# Mutating a minibinder against acyl carrier protein

The target was acyl carrier protein from Ancylobacter tetraedralis.

Target sequence: MMNFDAGVVEAMDVIPQLRKFLETESAAASSASTVLPDDDLLELGLIDSLTLLKLVSFLEQSFGISVFDEDLIKENFSTMNNIQIFITNKIENKGQS

Starting binder: PPPRPRLTARQYLRAVLRIMADAAGEHLSEEQMDRREAAWLRENPGDFEEFDRREIRRQAREAAAA

Here is the predicted structure of the unmutated complex.
């Protein structure tokens, strides 16, 4: 549980939090405010290996989810939309399990 | 049900490096991945140690809650 509002603040808040994360942690932080939800973060160089490692930790802590080895694939983290879908699925599965 | 065991910090790092290689269109052997991991750790020691400490603390919290 986080002290924000609830552990399911709503997966739909994921994009604003991702944009803020990129603005502070990205290798190309100056571009973070113009990133579109379907822009490929890895191919555009907005996320390097260090930023991605920090991103995984941020997602686990911020949304109370667990990221396992099968989750660590390019498709889950390539765009802000894909990250949102991944987080939404994790939150829904956690609440239903 | 008890929480599923998590990856260690080194396992997270290795998986992240494999994602980056995949994004670059590279297919790396385990030996190439070993070299990438070692180079990364040499270049980012403080950042990895911080991540490692967070993981240890988080896993301890989860074990206590189970």
């Amino acid at each position: 549980m986080m002290n924000f509002d609830a552990g399911v603040v709503e997966a739909m808040d994921v994009i604003p939090q991702l944009r803020k994360f990129l603005e502070t942690e990205s290798a190309a932080a100056s571009s973070a405010s113009t990133v579109l939800p379907d822009d490929d973060l890895l191919e555009l160089g907005l996320i390097d290996s260090l930023t991605l490692l920090k991103l995984v930790s941020f997602l686990e802590q911020s949304f109370g989810i667990s990221v396992f080895d099968e989750d660590l694939i390019k498709e889950n983290f390539s765009t802000m939309n894909n990250i949102q879908i991944f987080i939404t699925n994790k939150i829904e599965n956690k609440g239903q399990s | 049900p008890p929480p599923r065991p998590r990856l260690t910090a080194r396992q997270y790092l290795r998986a992240v490096l494999r994602i980056m290689a995949d994004a670059a269109g590279e297919h790396l052997s385990e030996e190439q991945m070993d070299r990438r991991e070692a180079a990364w750790l040499r270049e980012n020691p403080g950042d990895f140690e911080e991540f490692d400490r967070r993981e240890i603390r988080r896993q301890a919290r989860e074990a206590a809650a189970a």

All structures and outcomes here were computed, not measured, with each mutation judged by how a prediction model scored the interface.

1. The first design carried Ala15→Gln in the binder's first helix, where the alanine rested against the target's Leu72. Predicted binding was unchanged. Glutamine kept that contact and found no new partner, suggesting that the site had room for a longer polar side chain but little use for one. The starting binder remained the running best.

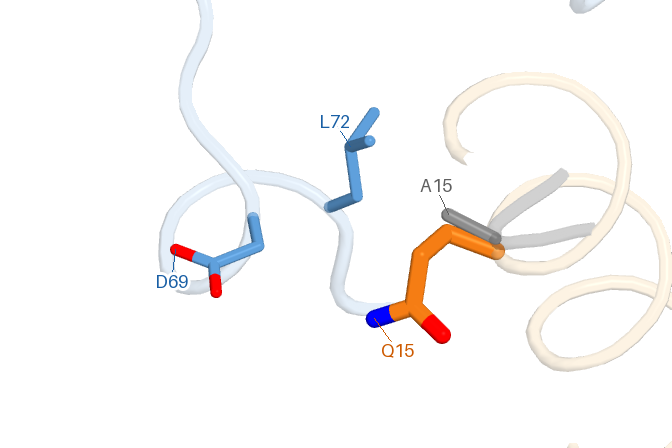
Ala15→Gln beside the target's Asp69 and Leu72, with the old side chain in gray, the new one in orange and target residues in blue. Each close-up shows one of several predicted models, with close polar atoms joined by dashes; the text counts only contacts that most of the models share.

2. Asp47→Glu lengthened an acidic side chain in the binder's third helix that lay against the target's Leu50. Predicted affinity rose. Glutamate still touched Leu50 and also formed a salt bridge with the target's Lys54, probably because its extra methylene brought the charge within reach. This design became the running best.

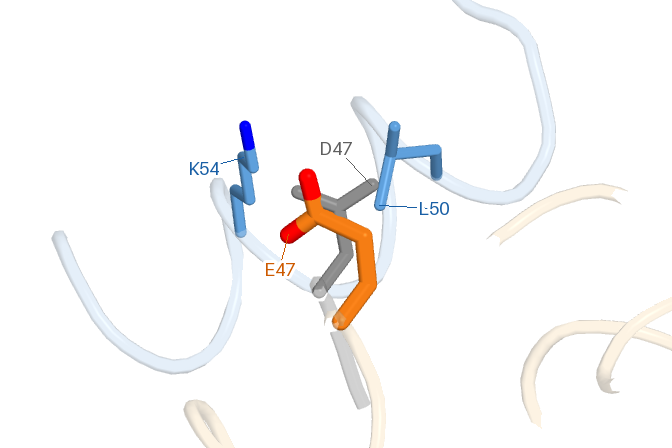
Asp47→Glu with the target's Leu50 and Lys54.

3. Ala15→Phe and Met20→Leu were made together in the first helix. The alanine had touched the target's Leu72, and the methionine its Asp48 and Ser49. The predicted effect was negative. Both new residues kept those partners and Phe15 also reached the target's Asp69, while the binder's Arg6 lost a salt bridge to the target's Glu60. This design alone could not show which mutation was responsible, and neither was kept.

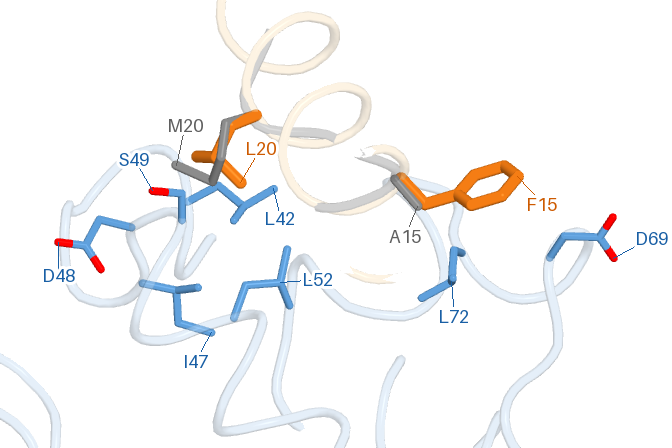
Ala15→Phe and Met20→Leu near the target's Asp48, Ser49, Asp69 and Leu72.

4. The next design paired Ile19→Phe with Ala23→Leu, again in the first helix. Ile19 sat among the target's Leu52, Leu72, Ile73 and Lys74, and Ala23 met its Leu42. The pair was inferior to the running best by the score. Phe19 added a contact with Leu42 and Leu23 with Lys74, but the binder's Ala15 shifted from Leu72 to the target's Asp69. The combined bulk may have nudged the helix out of a snug fit, and both mutations were dropped.

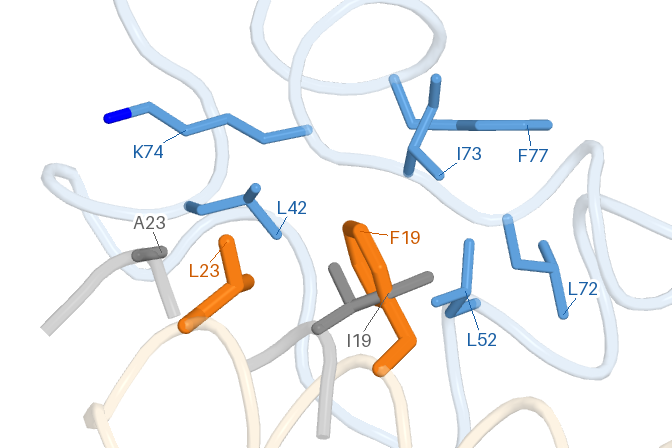
Ile19→Phe and Ala23→Leu among the target's Leu42, Leu52, Leu72, Ile73 and Lys74.

5. Arg4→Phe and Asn44→Ile made two binder loop positions hydrophobic. Arg4 had leaned on the target's Phe68 and formed a salt bridge with its Glu70, while Asn44 only grazed its Leu50. Predicted affinity fell sharply, and the model could no longer place the binder reliably. Losing the salt bridge may have mattered, as may removing an asparagine, a residue that often shapes turns. The two effects could not be separated, and the running best stood.

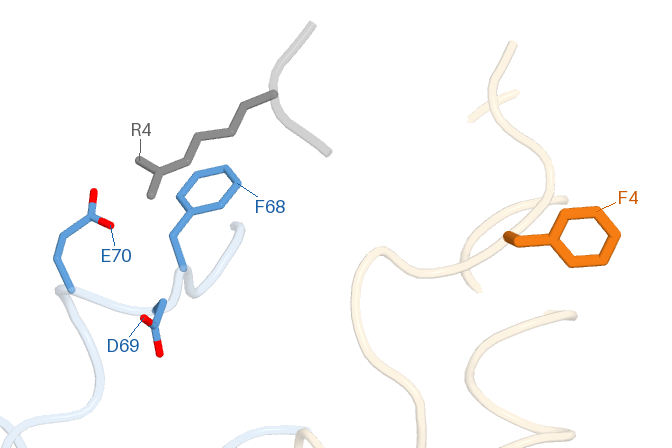
Arg4→Phe near the target's Phe68, Asp69 and Glu70, with the variant laid onto the earlier design's pose.

6. Asp22→Glu extended an acid in the first helix that touched the target's Lys74. Predicted binding stayed about the same. Glutamate made the same contact and gained nothing from its longer reach, so Asp22 was retained.

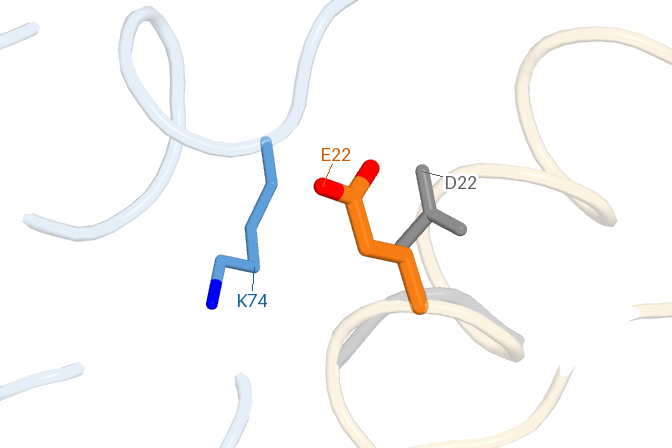
Asp22→Glu next to the target's Lys74.

7. Met20→Leu was then tried alone, at the position facing the target's Asp48 and Ser49. The mutation was expected to reduce affinity. Leucine touched the same residues, so the contacts did not explain the loss, though a slender, flexible methionine may fit this surface better than a branched chain. The result suggested that Leu20 had contributed to the decline in design 3. Methionine stayed.

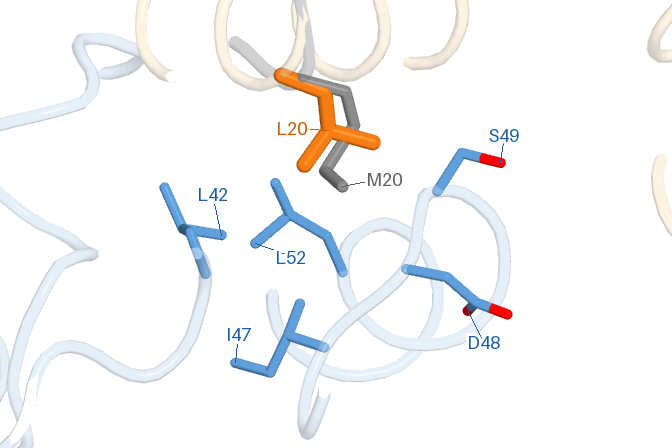
Met20→Leu with the target's Leu42, Ile47, Asp48, Ser49 and Leu52.

8. Ile19→Lys put a positive charge where isoleucine had nestled between the target's Leu52, Leu72, Ile73 and Lys74. Predicted binding was greatly reduced, and no trustworthy arrangement of the complex emerged. Lysine would probably have had to give up its surrounding water to enter this largely hydrophobic patch, with the like charge of Lys74 nearby. The mutation was discarded.

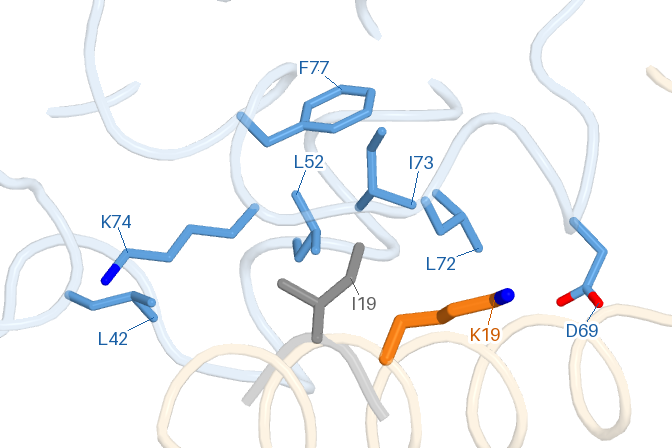
Ile19→Lys amid the target's Leu52, Leu72, Ile73 and Lys74.

9. Tyr12→Glu replaced an aromatic residue in the first helix. The tyrosine had touched the target's Val56 and Leu72 and made hydrogen bonds to its Glu60 and the backbone of its Val67. Predicted affinity fell. Glutamate lay against the target's Leu53 and Val56 and made neither hydrogen bond. The likely problem was a negative charge placed beside hydrophobic residues and near the already negative Glu60. The running best was unaltered.

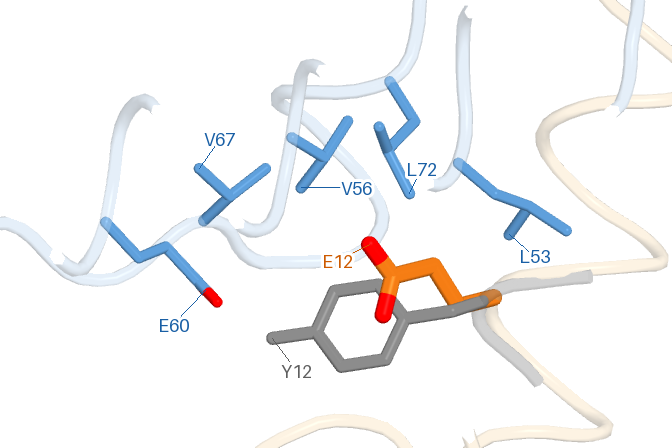
Tyr12→Glu with the target's Leu53, Val56, Glu60, Val67 and Leu72.

10. Ala23→Ser added a hydroxyl to the small binder residue resting on the target's Leu42. The predicted effect was neutral. Serine held the same contact and gained no hydrogen bond to the target, so either small side chain seemed to serve. Alanine was kept.

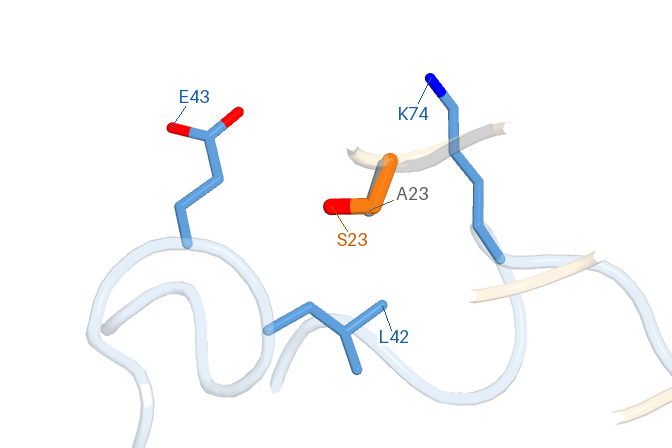
Ala23→Ser near the target's Leu42, Glu43 and Lys74.

11. Arg58→Leu removed a charge from the third helix, where arginine had lain along the target's Glu60 and formed a salt bridge with it. The design was level with the running best by the score and was not adopted. Leucine still touched Glu60, and the binder's Tyr12 picked up a contact with the target's Val67. The salt bridge apparently added little, as is common for charge pairs that compete with water.

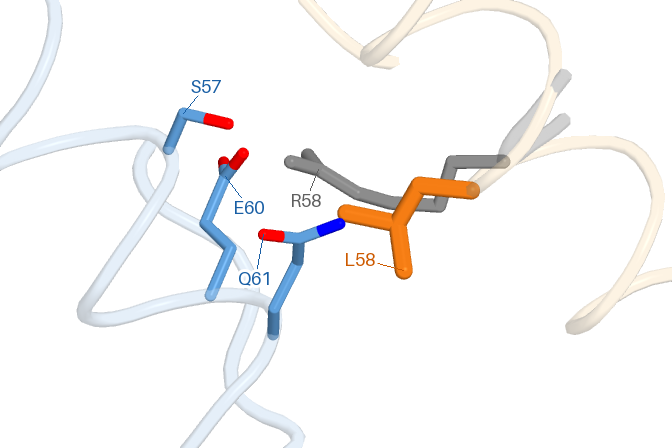
Arg58→Leu beside the target's Ser57, Glu60 and Gln61.

12. Ile19→Arg returned to the binder residue surrounded by the target's Leu52, Leu72, Ile73 and Lys74. The predicted effect was strongly negative, leaving the binder's position uncertain. Arginine thus behaved like lysine, which strengthened the inference that this patch could not accommodate a long, positively charged side chain. Isoleucine remained.

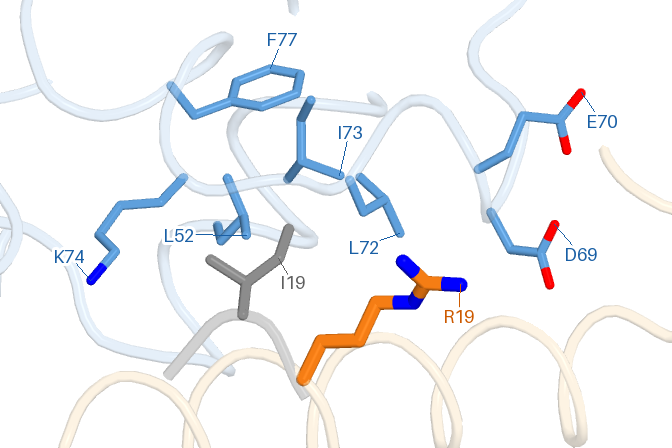
Ile19→Arg among the target's Leu52, Leu72, Ile73 and Lys74.

13. Arg54→Ser shortened a residue in the third helix that only brushed the target's Ser57. Predicted affinity held steady. Serine made equally faint contact, as might be expected at the fringe of an interface, and the mutation was not carried forward.

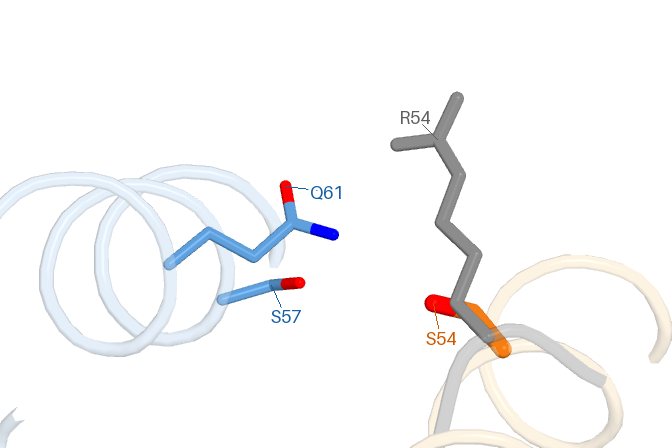
Arg54→Ser near the target's Ser57 and Gln61.

14. Arg58→Tyr put an aromatic ring in place of the binder arginine paired with the target's Glu60. Predicted binding was improved. Tyrosine lay against the target's Glu60 and Gln61 and made hydrogen bonds to the backbone of its Glu60 and Ile65. The binder's Tyr12 again gained a contact with the target's Val67, but that had also happened with Leu58, without benefit. The broad ring and its backbone hydrogen bonds were therefore the likelier explanation. This design became the running best.

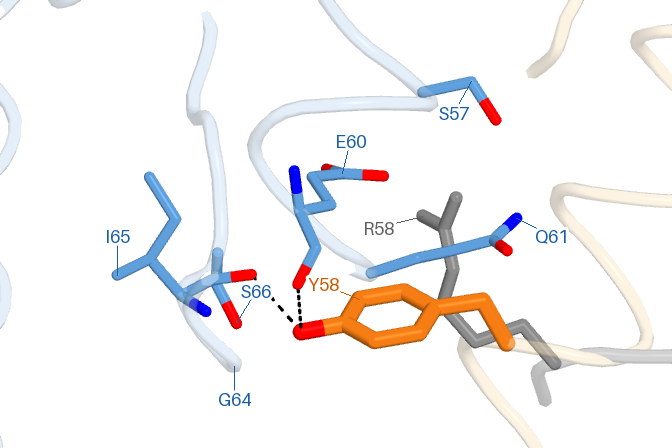
Arg58→Tyr with the target's Glu60, Gln61 and Ile65.

15. This design combined Tyr12→Lys with Tyr58→Arg, which restored the original residue at 58. Tyr12 had touched the target's Val56, Val67 and Leu72, with hydrogen bonds to Glu60 and the Val67 backbone. Tyr58 had touched the target's Glu60 and Gln61 and bonded to the backbone nearby. Predicted affinity rose again, giving a new running best. Lys12 kept the Val56 contact, made a hydrogen bond to the target's Ser57 and formed a salt bridge with Glu60, as did Arg58. The interface also shifted: the binder's Glu55 gained a hydrogen bond to Ser57, its Phe51 reached the target's Lys54, and its Arg6 and Trp40 gave up some contacts. Because this sequence differed from design 2 only at position 12, the gain over that design belonged to lysine. Together with the result for glutamate, this suggested that charge mattered more here than an aromatic ring.

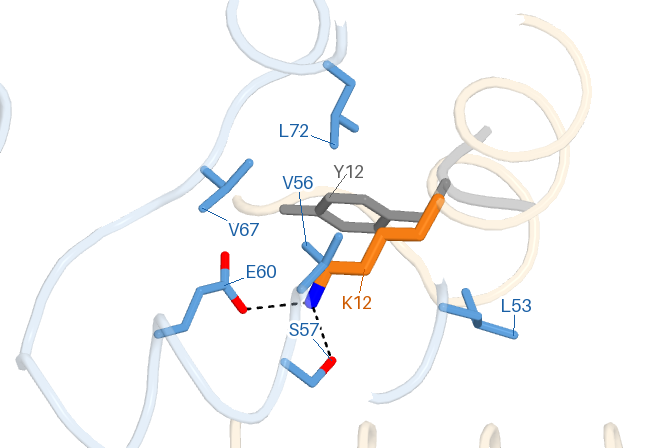
Tyr12→Lys with the target's Val56, Ser57, Glu60, Val67 and Leu72.

16. Glu55→Asp shortened an acid in the third helix that made a hydrogen bond to the target's Ser57 and sat near the like charge of its Glu60. Predicted binding was unchanged. Aspartate preserved both the bond and the potential repulsion, which probably explained the tie. Glu55 stayed.

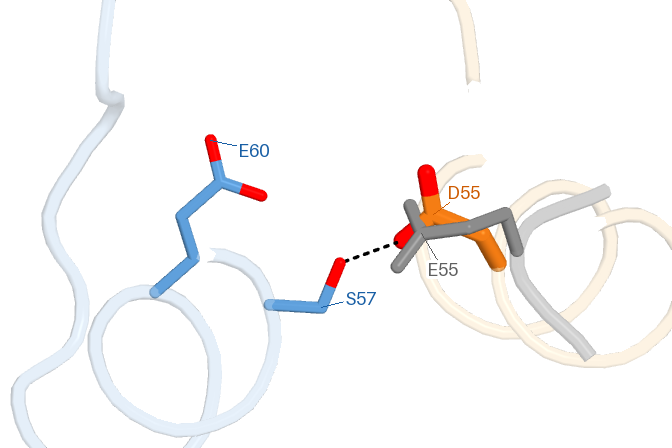
Glu55→Asp beside the target's Ser57 and Glu60.

17. Phe51→Met exchanged a rigid ring in the third helix for a flexible chain. The phenylalanine had rested across the target's Leu53, Lys54 and Ser57. Predicted affinity dropped steeply. Methionine touched the target's Leu50 and Leu53 instead, and the binder's Lys12 and Glu55 both lost their hydrogen bonds to Ser57. The ring may have braced this part of the interface and kept its polar neighbors in position, something hydrophobicity alone could not do. Phe51 was retained.

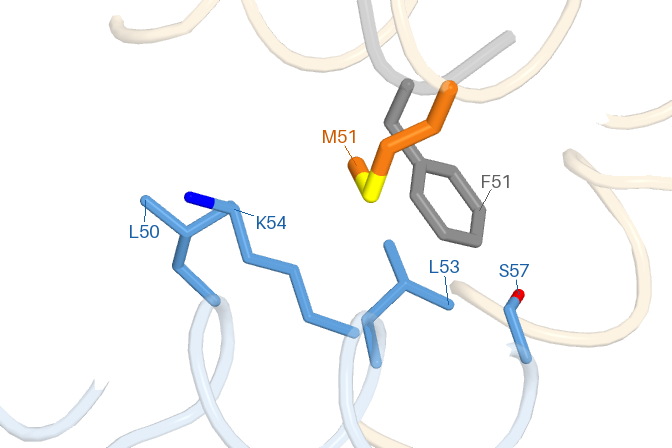
Phe51→Met against the target's Leu50, Leu53, Lys54 and Ser57.

18. Asp22→Gln neutralized a binder residue that, in the running best, formed a salt bridge with the target's Lys74 and lay close to its Glu75. The score barely moved. Glutamine still touched Lys74 but shed both the attraction and the repulsion, which may have roughly cancelled. The mutation was not kept.

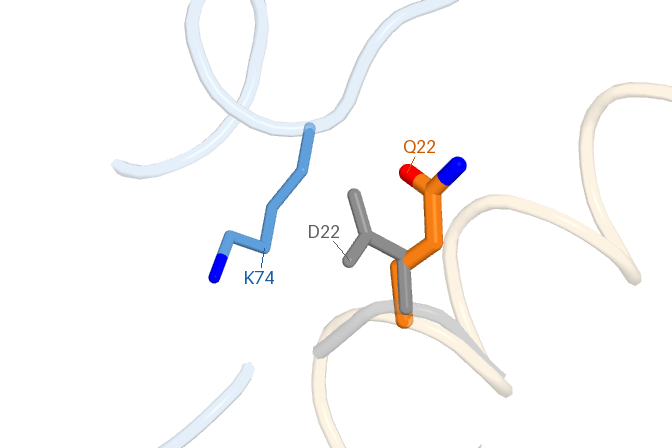
Asp22→Gln next to the target's Lys74.

Design 15 was the best overall. It differed from the starting binder only by Tyr12→Lys and Asp47→Glu, yet its predicted binding was greatly improved and its interface was modelled with confidence.

Final binder: PPPRPRLTARQKLRAVLRIMADAAGEHLSEEQMDRREAAWLRENPGEFEEFDRREIRRQAREAAAA

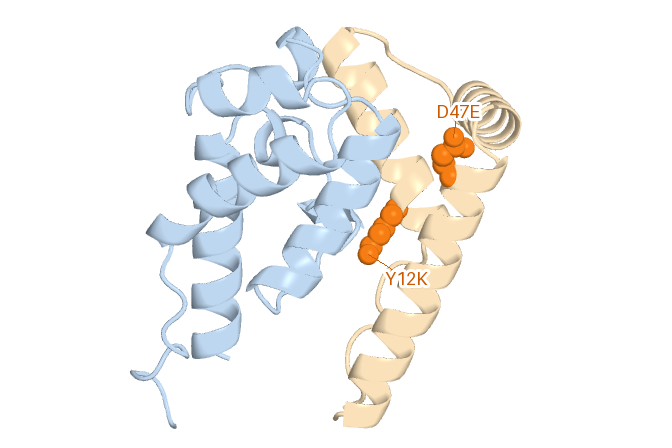
The final complex, with the target in pale blue, the binder in pale orange and the side chains that differ from the start as orange spheres.

For this target, the predictions favor a closely fitted hydrophobic center. That means isoleucine at binder position 19, against the target's Leu52, Leu72 and Ile73, methionine at 20, over its Asp48 and Ser49, and phenylalanine at 51, across its Leu53, Lys54 and Ser57. The binder's Val16 and Trp40 also contacted the target in this region but were never varied.

Around that center, the predictions favor lysine at binder position 12, facing the target's Glu60, and glutamate at 47, beside its Leu50, although the salt bridge from Glu47 to the target's Lys54 was absent from the final model. Tyrosine at 58 helped alongside Tyr12 but was not tested with Lys12. Binder positions 15, 22, 23, 54 and 55 tolerated the single polar substitutions tried.

The predictions argue most strongly against a positive charge at 19, methionine in place of the ring at 51, and making loop positions 4 and 44 hydrophobic together. They also disfavor glutamate at 12, leucine at 20, and enlarging 19 and 23 at the same time.